# Designing a nanobody against an ECF sigma factor

How does a small protein grip a surface where acids, bases, hydroxyl groups and nonpolar patches lie side by side? Burying a greasy side chain can pay, but every polar group buried with it needs a partner. That is the problem at this site of helices and loops on an ECF-subfamily RNA polymerase sigma-70 factor from Nocardioides.

Target sequence: MDADQFEACWHAHIRRVVAYAERHVGRDASYDVAASTFLTAWRTWETIPSEPLPWLISVARGHVRNHHRSLRRRAGLEQRLELLDTSAATGADTGVTATERAEALRVLAAMPEQDREALLLVAWEGLTTEQAAEVLGCRPGTLRMRLHRARARIESTSSNPLPLSRSVQ

Starting nanobody (VHH): QVQLQESGGGLVQAGGSLRLSCAASGITISNYSMAWYRQTPGKQRERIAIIFSWGSTEYVDSVKGRFTISRDDAKNTMYLQMNSLIPEDTAVYYCNLILIRDGDVPQFWGRGTQVTVSS

Residues are numbered sequentially along each chain, without an antibody numbering scheme. Every binding verdict here comes from prediction, and the structures too are computed rather than measured.

In the starting model, the nanobody's framework and CDR2 meet the target's loop from Glu46 to Ser50, CDR2 also reaches target Glu134, and CDR3 lies against the helices bearing Thr40, Trp55 and His63. Each candidate is made from, and compared with, the parent sequence, meaning the best design so far. Mutations are always in the binder.

## CDR3 and the target's helices

Does D102E + Q107S help or hurt? Asp102 forms a salt bridge with target Arg69 and a backbone hydrogen bond to Asn66, while Gln107 only grazes target Thr44, Glu46 and Thr47. It hurts predicted binding badly, and no reliable complex emerges. Glutamate keeps the charge, but its extra length may misplace it; the serine could also be responsible.

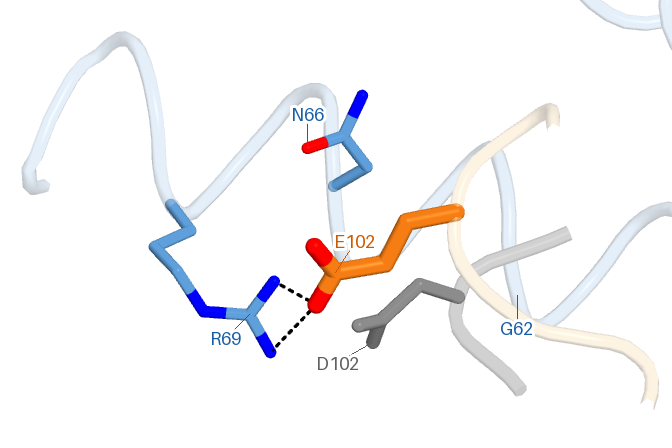
D102E beside target Gly62, Asn66 and Arg69, with the old side chain gray, the new one orange and target residues blue. These views use one predicted model apiece and draw its polar contacts as dashes; some don't hold up in repeat predictions, and the text doesn't count them.

What outcome would you expect from S53G + G103T? Ser53 has no steady partner, and Gly103 hydrogen-bonds through its backbone to target Thr40 and His63. Binding is likely much impaired, with no dependable placement on the target. Threonine branches close to the backbone and might disturb those bonds, though its effect cannot be separated from that of the new glycine.

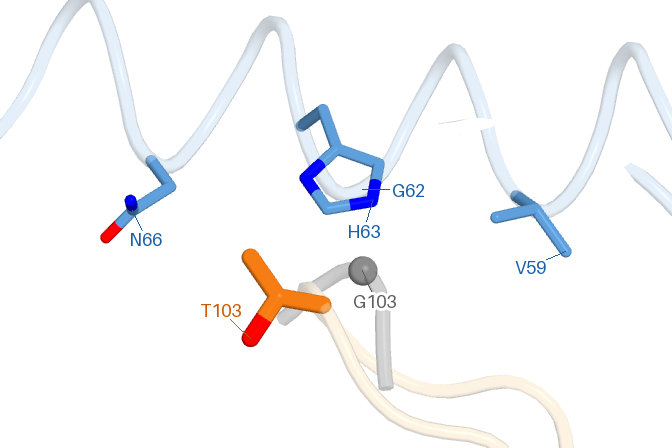
G103T near target Val59, Gly62, His63 and Asn66.

## Around target Pro49 and the CDR3 tip

Tighter or looser binding after S33Y + F52L? Ser33 makes no lasting contact, and Phe52 rests on target Pro49. Tighter, the prediction says, and both mutations are carried forward. Tyr33 packs against target Pro49, Trp55 and Glu134 and hydrogen-bonds to that glutamate. Leu52 still covers Pro49, and binder Arg47 gains a bond to the backbone of target Thr47. Tyrosine plausibly suits this mixed patch by offering both a ring and a hydroxyl, while the smaller leucine may make room for it.

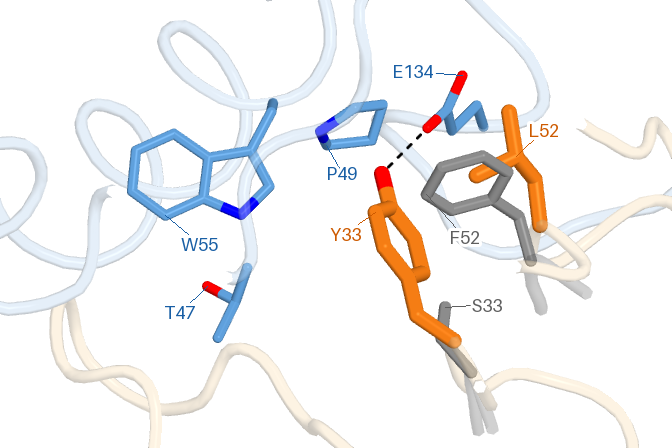
S33Y + F52L among target Thr47, Pro49, Trp55 and Glu134.

Imagine the parent sequence with Y33F + L52I + D102E + G103F: how would its affinity compare? Tyr33 and Leu52 share target Pro49, and Asp102 and Gly103 hold their bonds to the target's helices. Predicted affinity is far lower, and the binding mode is unresolved. Phe33 lacks the hydroxyl that bonds to target Glu134, but the altered CDR3 tip is equally suspect.

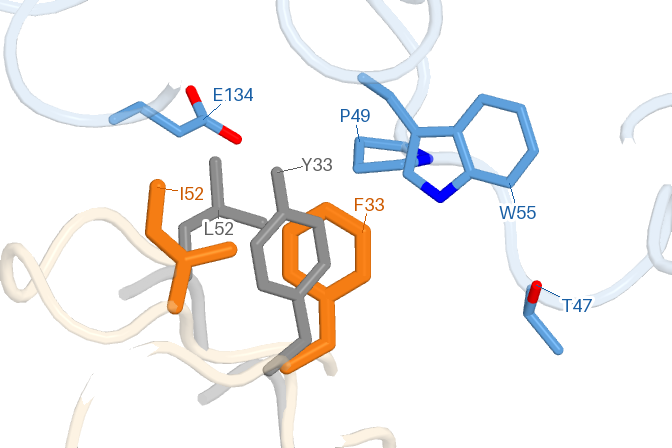
Y33F + L52I overlaid on the parent's pose, with target Pro49, Trp55 and Glu134.

True or false: would L52N + D102L + D104E + V105I boost affinity? Leu52 touches target Pro49, Asp102 pairs with Arg69, and Val105 packs on Thr40 and Trp55; Asp104 has no steady partner in this parent. False; predicted affinity drops sharply, and no convincing complex forms. A polar group against proline and a leucine that cannot pair with arginine are both plausible costs.

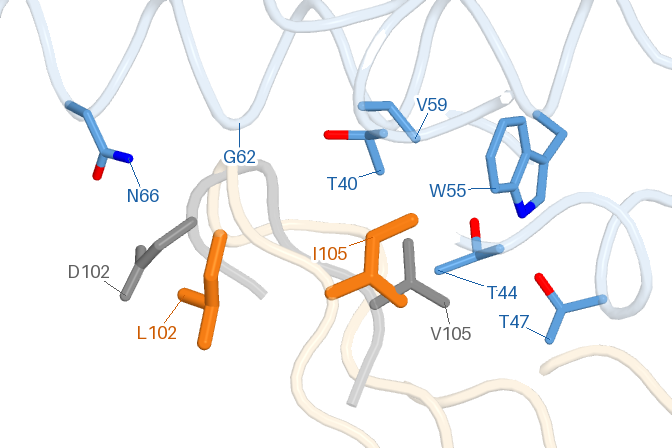
V105I + D102L with target Thr40, Thr44, Trp55 and Asn66.

Does L52F + S53I + I98D + D102P help or hurt? Leu52 and Ile98 lie on target Pro49 and Thr47 respectively, Ser53 brushes Glu134, and Asp102 engages Asn66 and Arg69. It hurts greatly in the model, which finds no trustworthy fit. Proline removes both a charge and a backbone NH, and Asp98 puts an acid at a packing position. Either might be enough.

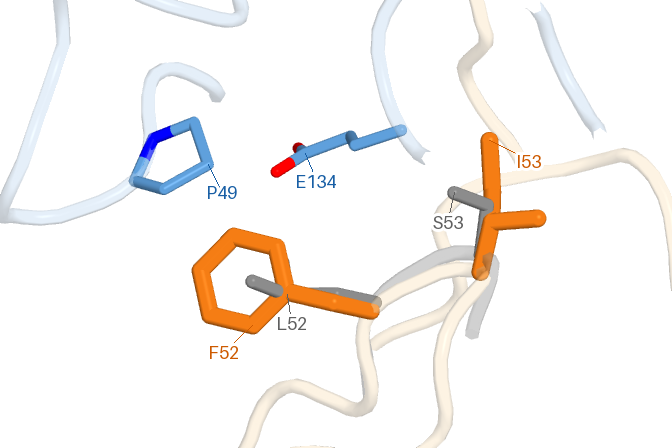
S53I + L52F overlaid on the parent's pose, near target Pro49 and Glu134.

What should I98S + G103E do to binding? Ile98 packs on target Thr47, and the Gly103 backbone bonds to Thr40 and His63. Binding is likely far weaker than the parent's, with the nanobody's position uncertain. Serine gives up nonpolar surface, and glutamate may bring a poorly compensated charge against the helix.

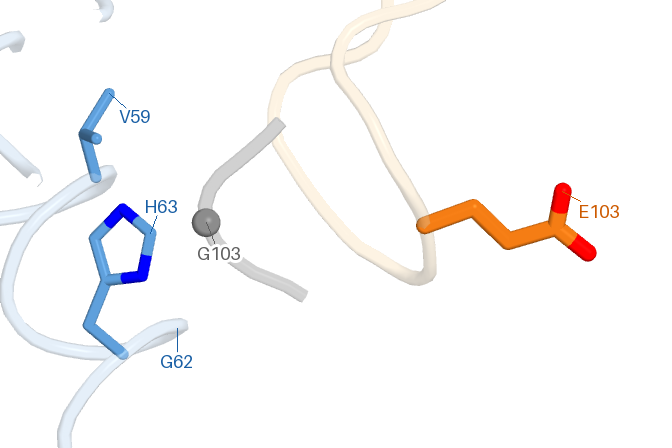
G103E overlaid on the parent's pose, beside target Val59, Gly62 and His63.

Tighter or looser after N31G + G103Q? Asn31 only skims target Gly137, and Gly103 contributes its backbone bonds. Much tighter, as modelled, and this candidate becomes the parent sequence. Gly31 has no steady contact. Gln103 keeps both backbone bonds, packs along target Gly62, His63 and Asn66, and adds a hydrogen bond to His63. A flexible, neutral amide seems to suit this helix face, although Gly31 may contribute too.

Other contacts shift as well. Binder Ser53 and Arg101 engage target Glu134, and Trp54 reaches target Cys138. Binder Tyr33 and Ile100 leave target Trp55, and Arg47 loses its bond to target Thr47.

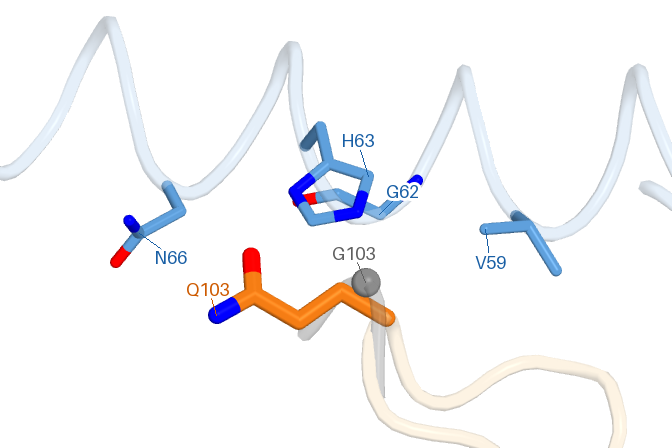
G103Q against target Val59, Gly62, His63 and Asn66.

Imagine a version differing only by L52F + I98Q: where would its affinity fall? Leu52 sits on target Pro49 and Ile98 on target Thr47. It is expected to be far lower, and no credible complex appears. The starting design accommodates Phe52, which points toward the loss of isoleucine, but phenylalanine might now crowd binder Tyr33.

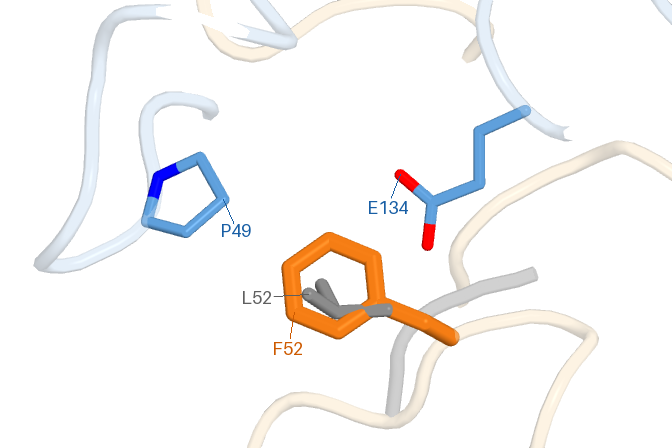
L52F overlaid on the parent's pose, near target Pro49 and Glu134.

True or false: would E58N + Q103V raise affinity? Glu58 packs on target Pro49 and Ser50 and bonds to the serine's side chain and backbone; Gln103 lies along target His63. False; computed affinity falls steeply, without a settled binding mode. Asparagine is shorter and uncharged, while valine loses the amide and, like the earlier threonine, branches near the backbone. Both could matter.

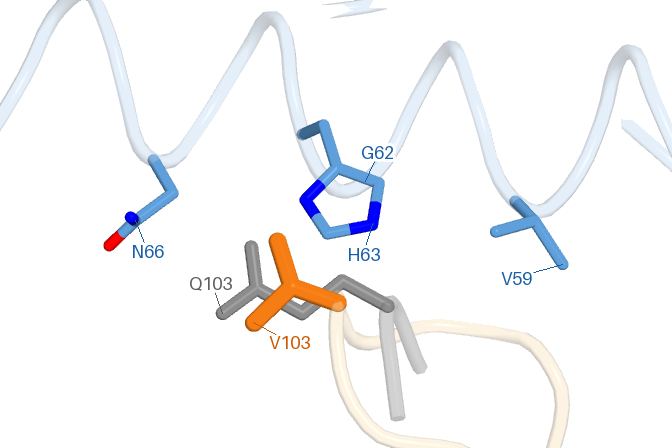
Q103V overlaid on the parent's pose, with target Gly62, His63 and Asn66.

## Around target Glu134

Does S53N + R101K help or hurt? Ser53 packs on target Glu134, while Arg101 bonds to that residue's backbone and touches Val135 and Gly137. It hurts predicted binding considerably, although the complex still forms. Asn53 makes a backbone bond to target Glu134, but Lys101 merely brushes Gly62. Binder Tyr33 loses its bond to Glu134, Leu52 leaves Pro49, and Gln103 leaves Gly62. Gains by binder Arg47, Trp54 and Ile100 apparently fail to compensate. Keeping a positive charge does not guarantee keeping the contacts.

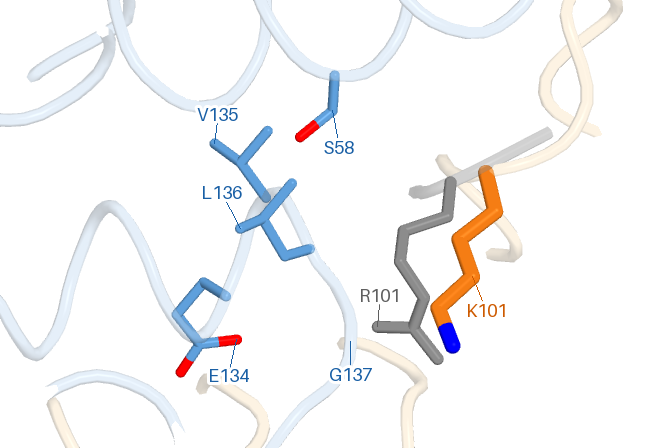
R101K near target Ser58, Glu134, Val135 and Gly137.

What would you expect of S30R + S53T + S56V + R101G? Ser30 grazes target Arg139, Ser56 bonds to Glu130, and Ser53 and Arg101 meet Glu134. Binding is likely severely impaired, and the model cannot place the binder reliably. Valine cannot replace serine's hydrogen bond, glycine removes arginine's reach, and Arg30 may repel target Arg139.

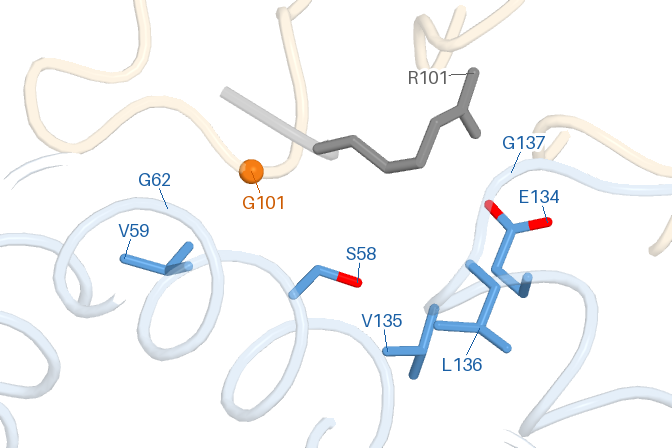
R101G with target Ser58, Glu134, Val135 and Gly137.

Tighter or looser after S30T + Y33P + S53F + Q107L? Ser30 is at the edge of target Arg139, Tyr33 bridges Pro49 and Glu134, and Ser53 touches Glu134. Gln107 now bonds to target Glu46 and packs on Thr47. Far looser, by prediction, with no well-defined complex. Removing hydrogen-bond donors from two target glutamates is a plausible cause, as is proline's constraint on CDR1.

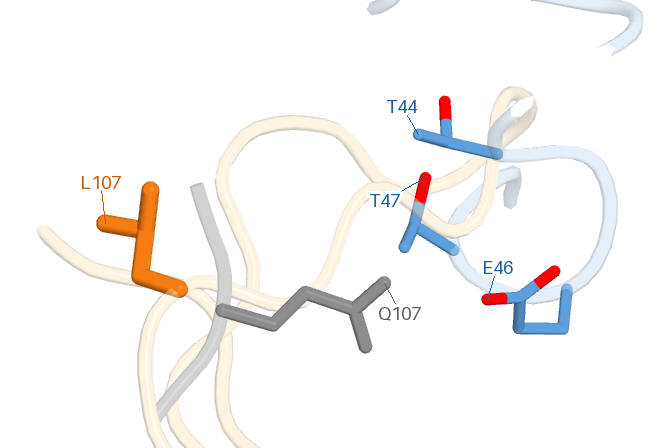
Q107L overlaid on the parent's pose, beside target Thr44, Glu46 and Thr47.

Suppose only Y33L + S53T changes: how would affinity compare? Both old residues contact target Glu134, and Tyr33 also covers Pro49. Modelled affinity is much lower, and the docking is uncertain. Leucine has neither tyrosine's reach nor its hydroxyl, though threonine's extra methyl may also fit poorly.

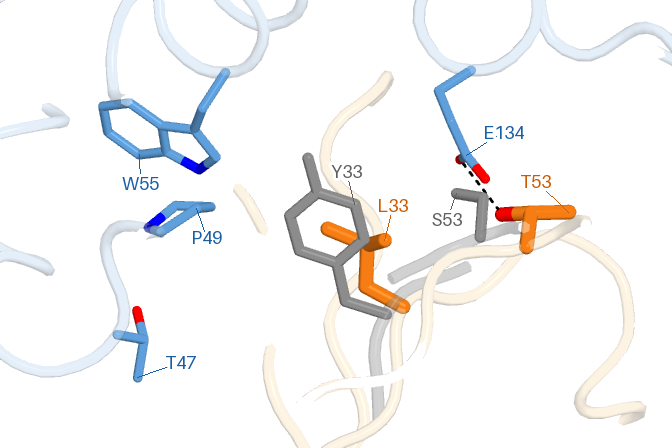
Y33L + S53T among target Thr47, Pro49, Trp55 and Glu134.

## CDR2 and the edges of the site

True or false: would S30A + E58D improve affinity? Ser30 hardly meets target Arg139, whereas Glu58 packs on Pro49 and Ser50 and hydrogen-bonds to Ser50. False; predicted affinity goes down a long way. Ala30 has no steady contact, and Asp58 keeps the hydrogen bonds but loses the packing. Glutamate's extra methylene may therefore matter, though this small change in contacts does not fully explain so large a drop.

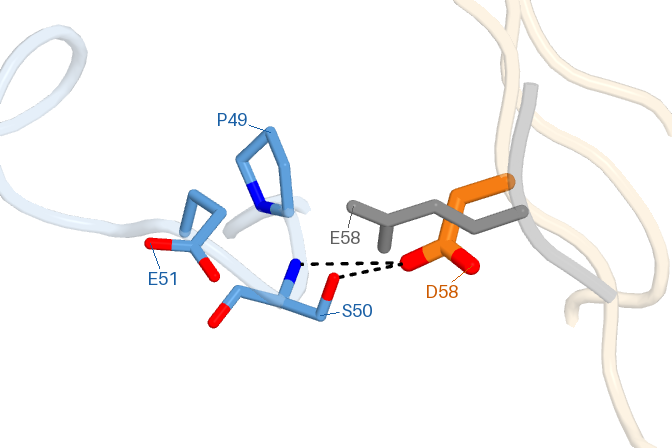
E58D beside target Pro49, Ser50 and Glu51.

Does W54N + S56G + Q103G + D104E help or hurt? Trp54 spreads over target Glu130, Glu134, Cys138, Arg139 and Pro140, and Ser56 bonds to Glu130. Gln103 lines the helix at target His63, and the Asp104 backbone bonds to Arg43. It hurts heavily in the prediction, leaving no dependable complex. Two new glycines might loosen the loops, but the four effects cannot be separated here.

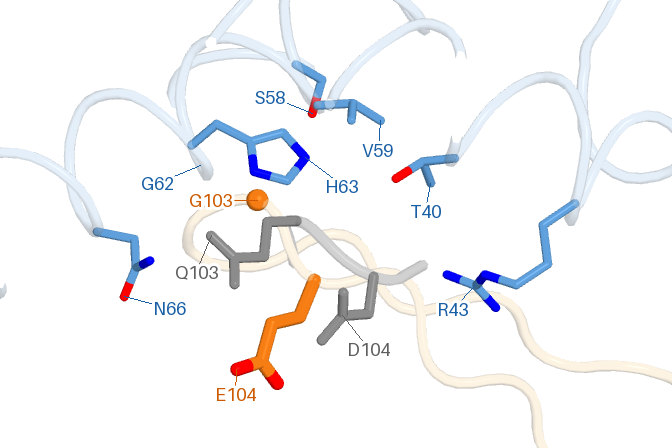
Q103G + D104E overlaid on the parent's pose, with target Thr40, Arg43, His63 and Asn66.

What is the expected result of L52I + D104S? Leu52 packs on target Pro49, and Asp104 makes its backbone bond to target Arg43. Binding is likely impaired, though less than in the other losses. Ile52 touches both Pro49 and Glu134, and Ser104 keeps the backbone bond, but binder Val105 loses target Thr47. Removing a negative charge near Arg43 may contribute; the contacts give no clear answer.

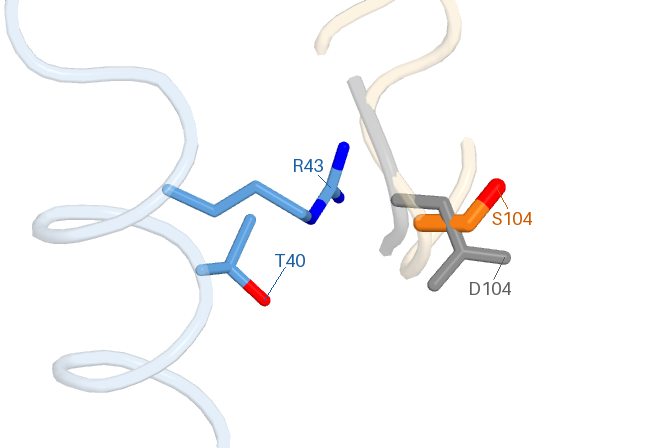
D104S near target Thr40 and Arg43.

Tighter or looser after Y32H + W54N + L99V + Q103G? Tyr32 and Leu99 have no steady target contacts, Trp54 covers the patch from target Glu130 to Pro140, and Gln103 packs along target His63. Tighter, according to the model, and all four mutations are kept. His32 and Val99 also lack steady contacts. Asn54 bonds to the backbone of target Glu130 and packs on Ala133 and Glu134, while Gly103 retains its backbone bonds. Binder Tyr33 and Ile100 regain target Trp55. Ser53 trades packing for a bond to the Glu134 backbone, and Arg101 loses that bond and its contact with target Val135.

Smaller side chains may let the loops settle differently. Because W54N + Q103G also appears in a much poorer candidate, its effect evidently depends on the accompanying mutations.

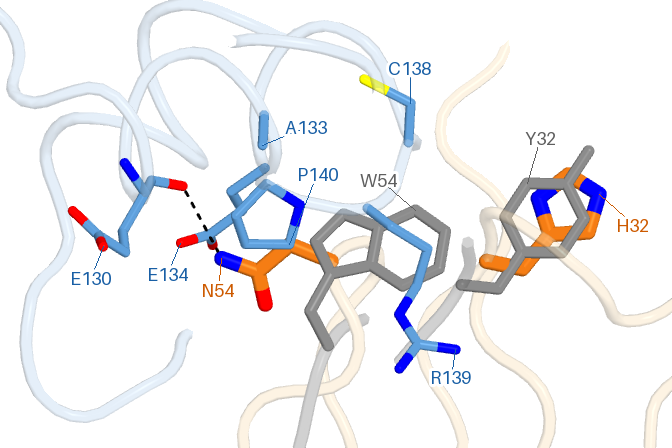
W54N + Y32H with target Glu130, Ala133, Glu134 and Cys138.

## What this target asks of a binder

The best design overall carries N31G + Y32H + S33Y + F52L + W54N + L99V. Its modelled interface is confident, and its predicted binding is far better than that of the start.

Final sequence: QVQLQESGGGLVQAGGSLRLSCAASGITISGHYMAWYRQTPGKQRERIAIILSNGSTEYVDSVKGRFTISRDDAKNTMYLQMNSLIPEDTAVYYCNLIVIRDGDVPQFWGRGTQVTVSS

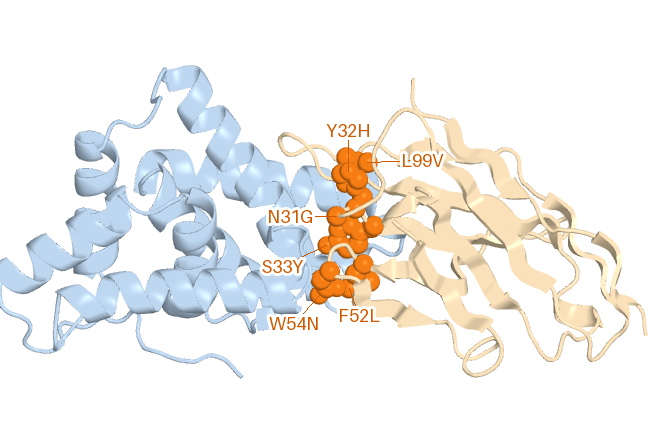
The whole final complex, with the target pale blue, the binder pale orange and side chains that differ from the start as orange spheres.

The predictions favor a nonpolar center ringed by hydrogen bonds. Binder Tyr33 supplies a ring for target Pro49 and Trp55 and a hydroxyl for Glu134. Aliphatic side chains complete the center: Leu52 on target Pro49, Ile98 on Thr47, Ile100 on Trp55, Ser58 and Val59, and Val105 on Trp55 and nearby threonines.

Around it, binder Tyr37 and Arg47 bond to the target backbone at Glu46, Gln107 offers an amide to Glu46, and the long acid Glu58 reaches Ser50. Small polar Ser53 and Asn54 meet the target backbone at Glu134 and Glu130. Binder positions 102 and 103 bond through their own backbones to target Asn66, Thr40 and His63, with aspartate favored at 102 and glycine or glutamine at 103, depending on context.

The predictions disfavor candidates that replace Tyr33, Ser53 or Asp102, make position 98 polar, shorten Glu58, or put a beta-branched residue at 103. Even conservative swaps deserve caution. Since every candidate combines mutations, these preferences remain inferences about individual positions.